The starting design is an antibody Fv against a DUF302 domain-containing protein from Verrucomicrobiota.

Target sequence: MNNQQTSPNPDSPVFSRTTSTPADATAARLMEVAKENGFGTLHSYDLKQILTSKGFPQTKACHVLEVCNPAQASKVLAADYGMNIMLPCRISVYEDDGKTVIAMARPASLIGLFAPKAELQAVAREVESTMVKIIEDTAGGS

Starting design: VH: QVQLVQSGAEVKKPGASVKVSCKASGYTFTDSDLSWVRQAPGQGLEWMGVIFNIGITLYAQKLQGRVTMTTDTSTSTAYMELRSLRSDDTAVYYCARLHRTYFDVWGQGTTVTVSS VL: DIQMTQSPSSLSASVGDRVTITCRASEDIVFFISWYQQKPGKAPKLLIYATDYLYTGVPSRFSGSGSGTDFTLTISSLQPEDFATYYCQQPFFPITFGQGTKLEIK

Here is the predicted structure of the unmutated complex.
């Protein structure tokens, strides 16, 4: 049994957690946890189902969830309308080596690629803090 | 204890301005957004605008050009100034904390009466 | 702008009645609706957020339901302190409230 020391790297572009709950159930739980924290799931993509239905069989679950908070999205657009390309936020829930991974590209890391105004960096950190809570609560509630 | 405490009632003549204050306590002022909502006598709630915790404002279109919302983070106080007052600006003015998608904390309201 | 239309504008009910107030949004607001209670001379008080989450300290006789454009606030057994005006609210900018529903004792 290997208890790997996994400290989040604050500069890492990816934040993730794992759970033993199957990916389909984990995705459903994530949507409810996000809702409670003020993030609506605008779209959900079941990539396994989509690709398989188009003739490209997949064996591993992969859900891509697009989530949005109206006030946070409005702050981004008001500060720099061109940053709409960062909206909505995305969380993936996928099967990996018999476990479920819940992962996102960190909003604060992504926004940094665009040399953001200080206001936008602050909004990105705020969004990231809430998204981390959503992911942790989803994984911990399994 | 989270609180929003507003300045006292005002009586103004048409054409004047009014500035209402809203002092926050019991939470980190810069962690939340603040809106102003008014209610004319016998009427419903009308959103006036928001000042985001990053200092950016959005105003209701009908008030654009007449309203200014500001904050002083050193005193944890928000301000709403409404200029060129008309009789139909007579209302109770509330400040309210916007938390995620809802207004969880409201000030006690400030009555502004505009009469000639 | 998203318009919020409440029904009815007013209603009379007796203590113990089940009361239902509806709110219809002019556009899909997913589940982003909040409900407020306001008594005369007082600030509004949050009851429910995100359609069906009860705010801290709100009695369990209050509940919410709906999705998309159609939403409902229900009081399962009306109490004397529930006579007030009720407002729904959507959080997309510009933020809008329903016109209110006045609940009176009869």
């Amino acid at each position: 049994m290997n208890n790997q020391q996994t400290s989040p790297n604050p500069d890492s572009p990816v934040f993730s957690r794992t759970t033993s709950t199957p990916a389909d159930a984990t995705a459903a739980r994530l949507m409810e946890v996000a809702k409670e924290n003020g993030f609506g799931t605008l779209h959900s993509y079941d990539l396994k189902q989509i690709l398989t239905s188009k003739g490209f069989p997949q064996t591993k679950a992969c859900h891509v969830l697009e989530v949005c908070n109206p006030a946070q999205a409005s702050k981004v657009l008001a500060a720099d309308y061109g940053m709409n390309i960062m909206l909505p936020c995305r969380i993936s829930v996928y099967e990996d080596d018999g476990k479920t991974v819940i992962a996102m590209a960190r909003p604060a890391s992504l926004i940094g690629l665009f040399a953001p105004k200080a206001e936008l960096q602050a909004v990105a950190r705020e969004v990231e803090s809430t998204m981390v809570k959503i992911i942790e609560d989803t994984a911990g509630g399994s | 204890q989270v609180q929003l405490v507003q300045s006292g009632a005002e009586v103004k003549k048409p054409g004047a301005s009014v500035k209402v204050s809203c002092k926050a306590s019991g939470y980190t002022f810069t962690d939340s957004d603040l809106s102003w909502v008014r209610q004319a006598p016998g009427q419903g709630l009308e959103w006036m605008g928001v000042i985001f915790n990053i200092g950016i404002t959005l105003y209701a279109q009908k008030l654009q050009g007449r309203v200014t919302m500001t904050t002083d983070t050193s005193t944890s106080t928000a301000y709403m100034e409404l200029r060129s007052l008309r009789s139909d600006d007579t209302a109770v003015y509330y400040c309210a904390r916007l938390h995620r998608t809802y207004f969880d904390v409201w000030g006690q309201g400030t009555t502004v009466t505009v009469s000639s | 702008d998203i318009q919020m239309t409440q029904s009815p504008s007013s209603l009379s009910a007796s203590v113990g009645d089940r009361v239902t107030i509806t709110c219809r949004a002019s556009e899909d607001i997913v589940f982003f609706i909040s409900w407020y209670q306001q008594k005369p001379g007082k600030a509004p008080k949050l009851l429910i957020y995100a359609t069906d989450y009860l705010y801290t300290g709100v009695p369990s006789r209050f509940s919410g339901s709906g999705s998309g454009t159609d939403f409902t606030l229900t009081i399962s057994s009306l109490q004397p302190e529930d006579f007030a005006t009720y407002y729904c609210q959507q959080p997309f900018f510009p933020i809008t409230f329903g016109q209110g529903t006045k609940l009176e004792i009869k």

All structures and binding outcomes here are computed predictions, not laboratory measurements. Numbering runs sequentially along each chain. H: marks the heavy chain, L: the light chain, and unprefixed residues belong to the target.

The heavy chain surrounds Lys75 with a salt bridge from H:Asp33, a hydrogen bond from H:Asn53 and packing from H:Phe52 and H:Ile54. Its CDR-H3 reaches Glu36, Asn37 and Gly38. The light chain covers the helix bearing Glu32, Lys35 and Glu36, and lays phenylalanines around Gly40 and Pro70. Each round is compared with the baseline, the best design so far.

## Round 1

What do H: asparagine 53 to glutamine, H: leucine 58 to valine and L: tyrosine 53 to leucine do to predicted affinity?

Result: They lower it sharply, leaving no reliable pose. In the baseline, H:Asn53 hydrogen-bonds to Lys75 and Glu126, and L:Tyr53 to Glu32, while H:Leu58 makes no lasting contact. Glutamine may be too long, and leucine's side chain cannot hydrogen-bond, but neither effect is isolated.

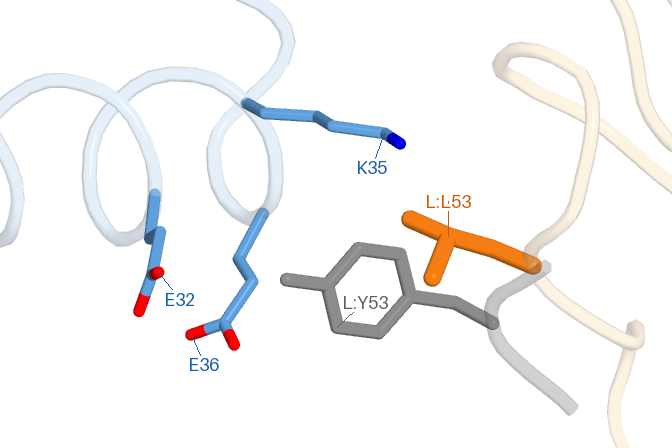
L: tyrosine 53 to leucine beside Glu32, Lys35 and Glu36, with the old side chain gray, the new one orange and target residues blue. The close-ups each come from a single predicted structure, whose polar contacts are dashed; a bond that most other predictions lack is treated as absent in the text.

## Round 2

What is the predicted binding consequence of H: arginine 100 to lysine, L: phenylalanine 92 to proline and L: phenylalanine 93 to serine?

Result: Negligible, so the baseline stays. H:Lys100 keeps the hydrogen bond to Glu36's backbone but loses the one to Asn37. In CDR-L3, L:Pro92 touches Ala71 instead of Pro70, and L:Ser93 trades packing for a hydrogen bond to Ser74. Gains and losses may cancel.

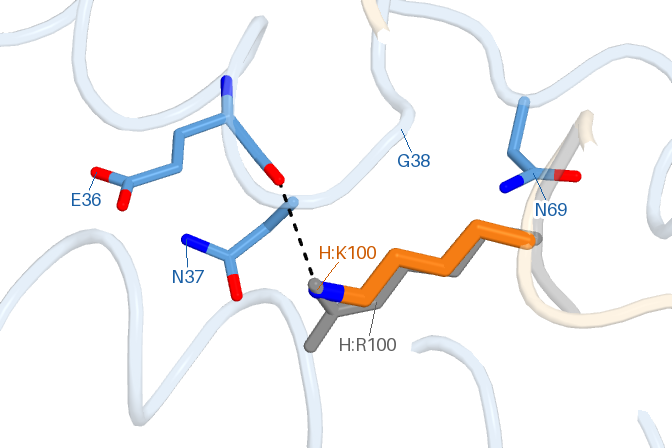
H: arginine 100 to lysine near Glu36, Asn37, Gly38 and Asn69.

## Round 3

Could H: phenylalanine 52 to aspartate, L: tyrosine 53 to lysine and L: phenylalanine 93 to methionine cost the binder some predicted grip?

Result: Yes, a great deal, and its placement becomes uncertain. The mutations remove rings that rest against Lys75, against Lys35 and Glu36, and against Ala71 and Ser74, respectively. The new charges look complementary, but may not repay the lost packing.

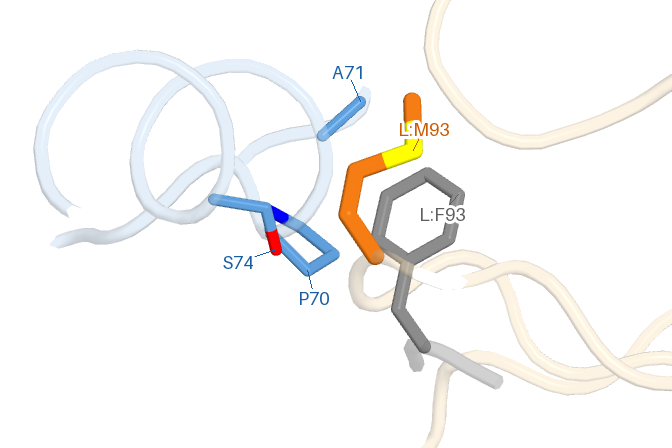
L: phenylalanine 93 to methionine near Pro70, Ala71 and Ser74.

## Round 4

How does L: phenylalanine 32 to histidine affect predicted affinity?

Result: It raises it, giving a new baseline. This CDR-L1 residue leaves Gly40 and Pro70 to lie against Lys35. Meanwhile, H:Phe52 gains Ala71 and Ser74, and H:Thr101 gains Gly38. A smaller, more polar ring may suit the lysine and let the Fv settle more closely.

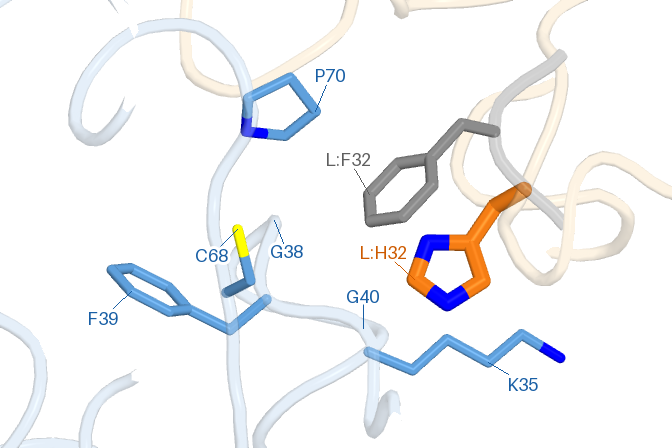
L: phenylalanine 32 to histidine among Lys35, Gly40 and Pro70.

## Round 5

What word describes the modelled effect on binding of H: isoleucine 56 to valine with L: aspartate 52 to tyrosine?

Result: Collapse, with no dependable pose. Valine shortens the side chain covering Ala78 and Ala79. Tyrosine removes the salt bridge to Lys35, which may matter more than relieving the aspartate's repulsion from Glu32. Either mutation could be responsible.

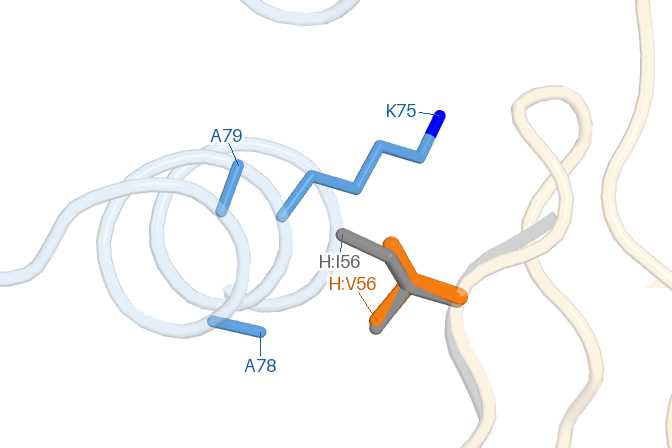
H: isoleucine 56 to valine, overlaid on the baseline pose near Lys75, Ala78 and Ala79.

## Round 6

Might the predicted grip loosen with L: histidine 32 to phenylalanine, L: tyrosine 49 to lysine and L: tyrosine 53 to asparagine?

Result: Yes, severely, and no convincing complex forms. The set undoes Round 4, replaces a framework tyrosine that grazes Glu36, and shortens the residue bonding to Glu32. Together these probably leave that helix poorly covered.

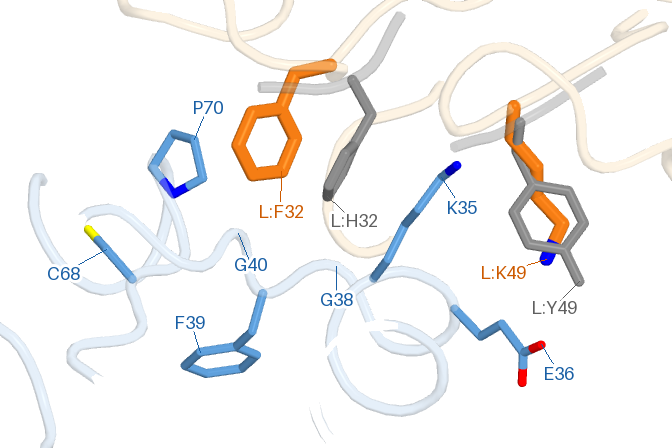
L: histidine 32 to phenylalanine and L: tyrosine 49 to lysine near Lys35, Glu36, Gly40 and Pro70.

## Round 7

What happens to predicted affinity with H: arginine 100 to lysine, L: threonine 51 to serine and L: tyrosine 53 to arginine?

Result: It rises, and all three carry forward. Where tyrosine offered a hydrogen bond and packing, L:Arg53 forms salt bridges with Glu32 and Glu36 and bonds to Glu32's backbone, despite nearby Lys35. L:Tyr49 now hydrogen-bonds to Glu36. H:Lys100 again gives up the Asn37 bond, and L:Ser51 loses a glancing touch on Lys35.

Arginine's broad charged tip is a plausible cause, though untested alone. Lysine here belonged to a losing set in Round 3, so positive charge is no guarantee.

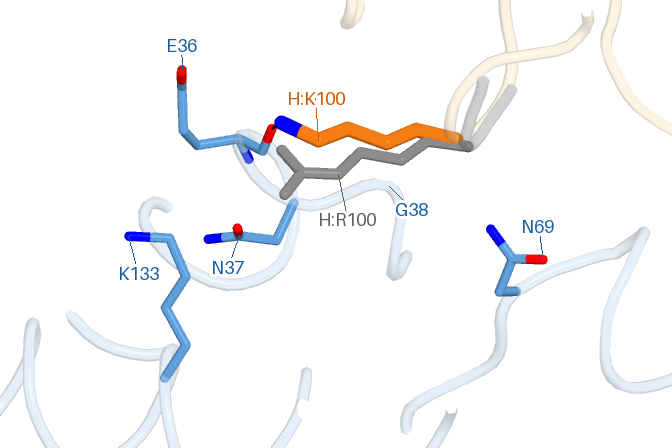
H: arginine 100 to lysine beside Glu36, Asn37, Gly38 and Asn69.

## Round 8

How much does L: valine 30 to isoleucine change computed binding?

Result: Barely, so valine stays. Both side chains touch Leu42, and the extra carbon finds no new partner.

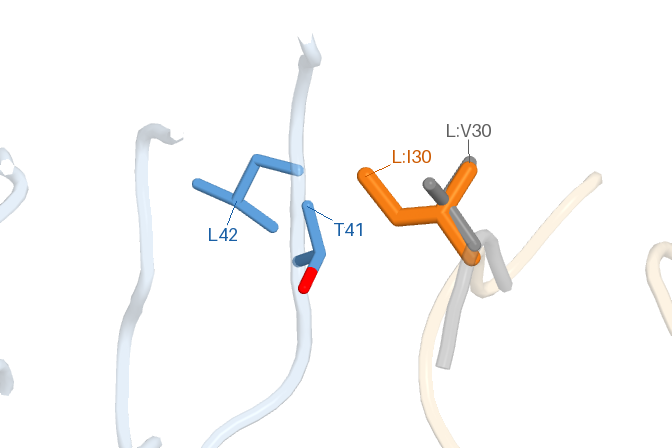
L: valine 30 to isoleucine near Thr41 and Leu42.

## Round 9

Could H: isoleucine 54 to leucine weaken the predicted hold?

Result: Yes, it weakens. Isoleucine fits against Lys75, Glu119 and Val123. Leucine keeps Val123 and reaches Ala122 but leaves the other two, while H:Ile56 loses Ala79. These residues are isomers, so the position of the branch seems to matter.

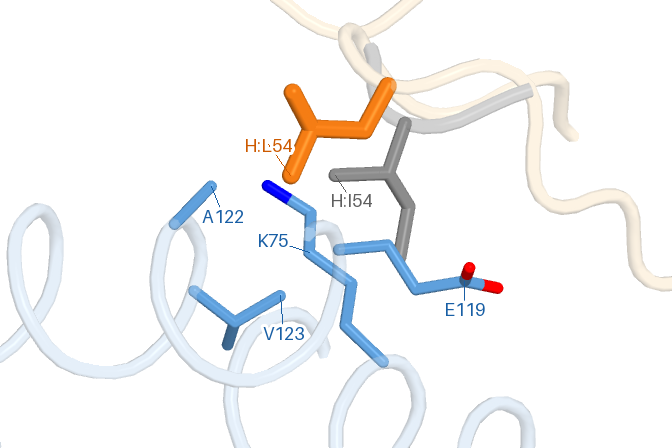
H: isoleucine 54 to leucine among Lys75, Glu119, Ala122 and Val123.

## Round 10

Where do H: phenylalanine 52 to alanine, H: isoleucine 56 to valine and H: lysine 100 to aspartate take predicted affinity?

Result: Far down, without a trustworthy pose. The first two trim packing along the helix from Ala71 to Ala79. Aspartate cannot donate lysine's hydrogen bond to the Glu36 backbone and brings negative charge near that glutamate. All three may contribute.

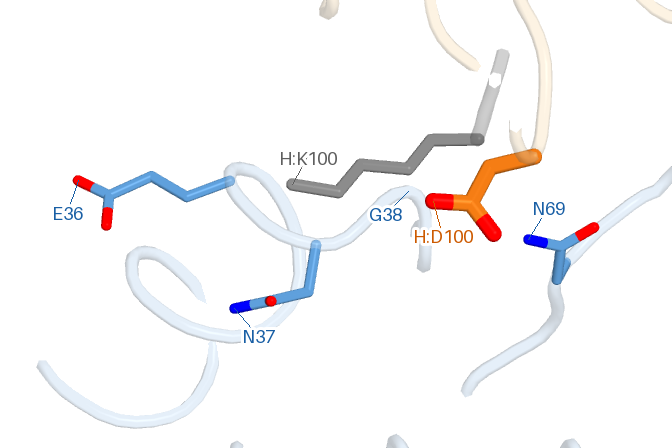
H: lysine 100 to aspartate near Glu36, Asn37, Gly38 and Asn69.

## Round 11

Which word sums up the predicted binding effect of L: proline 91 to arginine with L: phenylalanine 92 to lysine?

Result: Collapse, with the binding position unresolved. Both original residues lie against Pro70. Long, charged replacements probably suit this nonpolar ring poorly, and removing proline may also loosen CDR-L3.

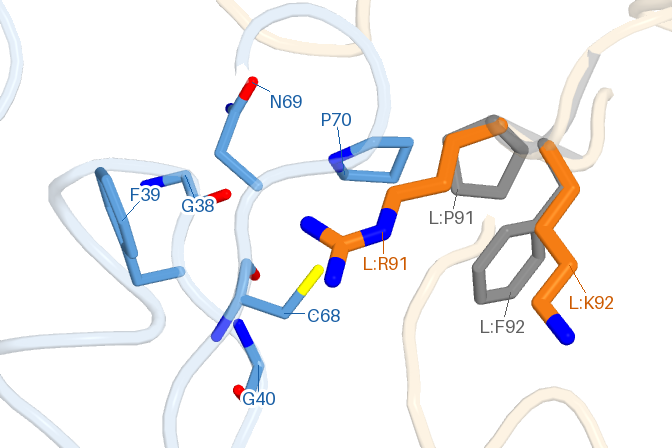
L: proline 91 to arginine and L: phenylalanine 92 to lysine, overlaid on the baseline pose near Asn69 and Pro70.

## Round 12

Could L: phenylalanine 31 to histidine with L: histidine 32 to phenylalanine cost any modelled grip?

Result: No, it tightens, and the pair joins the baseline. The positions exchange jobs. L:His31 takes over Lys35, while L:Phe32 covers Phe39, Gly40 and Pro70, previously contacted by L:Phe31. As in Round 4, histidine faces the lysine, but the contacts do not explain why this order is better.

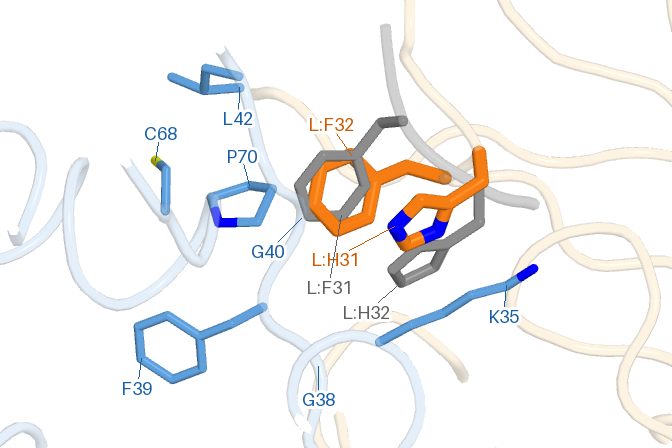
L: phenylalanine 31 to histidine and L: histidine 32 to phenylalanine near Lys35, Phe39, Gly40 and Pro70.

## Round 13

What do H: leucine 98 to aspartate and L: proline 91 to valine do to expected affinity?

Result: They lower it greatly. L:Val91 touches Pro70 more fully, but H:Asp98 loses leucine's faint contact with Ala71. H:Phe52 also leaves Ala71, and H:Lys100 loses its hydrogen bonds to Glu36 and Asn69. The original residues may support the loops' shape.

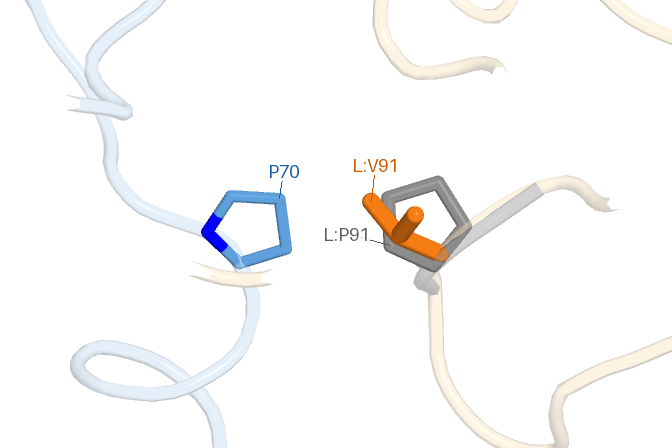
L: proline 91 to valine beside Pro70.

## Round 14

What does H: asparagine 53 to proline mean for predicted binding?

Result: Decline, and a steep one. The hydrogen bonds to Lys75 and Glu126 vanish. Its CDR-H2 neighbours suffer too: H:Phe52 loses Ala71, H:Ile54 loses Lys75 and H:Ile56 loses Ala78. Proline may distort the loop as well as removing the amide.

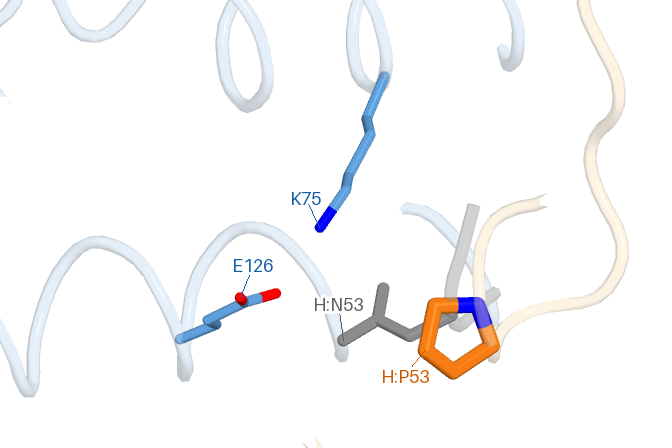
H: asparagine 53 to proline near Lys75 and Glu126.

## Round 15

Might H: asparagine 53 to lysine loosen the predicted grip?

Result: Yes, drastically, leaving no credible pose. Lysine could pair with Glu126 but would repel Lys75. With the glutamine and proline variants also faring badly, this site seems to need a short amide that can both donate and accept hydrogen bonds.

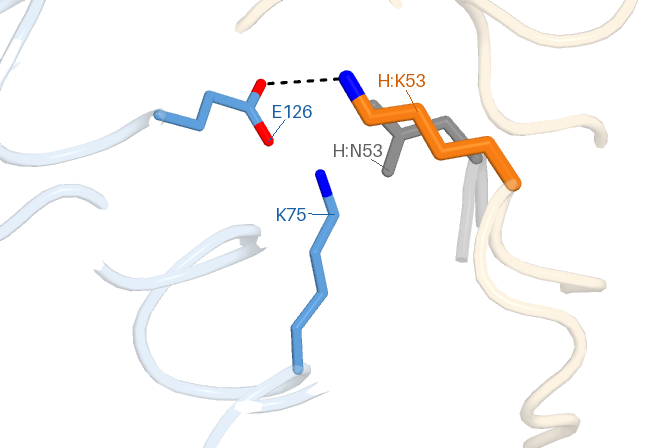
H: asparagine 53 to lysine near Lys75 and Glu126.

## The resulting design

The best design comes from Round 12: VH: QVQLVQSGAEVKKPGASVKVSCKASGYTFTDSDLSWVRQAPGQGLEWMGVIFNIGITLYAQKLQGRVTMTTDTSTSTAYMELRSLRSDDTAVYYCARLHKTYFDVWGQGTTVTVSS VL: DIQMTQSPSSLSASVGDRVTITCRASEDIVHFISWYQQKPGKAPKLLIYASDRLYTGVPSRFSGSGSGTDFTLTISSLQPEDFATYYCQQPFFPITFGQGTKLEIK

It differs from the start at H:Lys100, L:His31, L:Ser51 and L:Arg53. It is predicted to bind far better, with a confidently modelled interface.

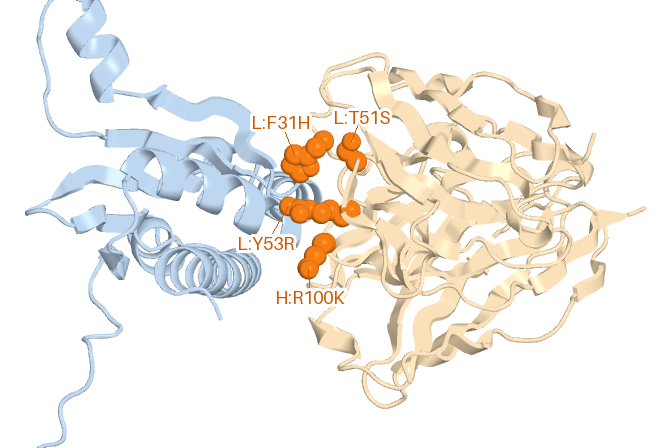
The final complex, with the target pale blue, the binder pale orange and side chains that differ from the start as orange spheres.

## What this target wants

Around Lys75, the predictions favor a short amide at H:53 and isoleucine at H:54, the positions best supported by single mutations. The acidic H:Asp33 and the hydrophobic H:Phe52 and H:Ile56 complete that patch.

Along Glu32, Lys35 and Glu36, they favor matched charges from L:Arg53 and L:Asp52, with L:Tyr49 and a basic residue at H:100 supplying hydrogen bonds. Histidine at L:31 suits Lys35, while phenylalanine at L:32 covers Phe39, Gly40 and Pro70.

The predictions argue against replacing H:Asn53 or rebranching H:Ile54. Less certainly, since these mutations came in groups, they discourage shrinking the CDR-H2 hydrophobic residues, adding aspartate to CDR-H3, replacing L:Pro91 and putting charges against Pro70.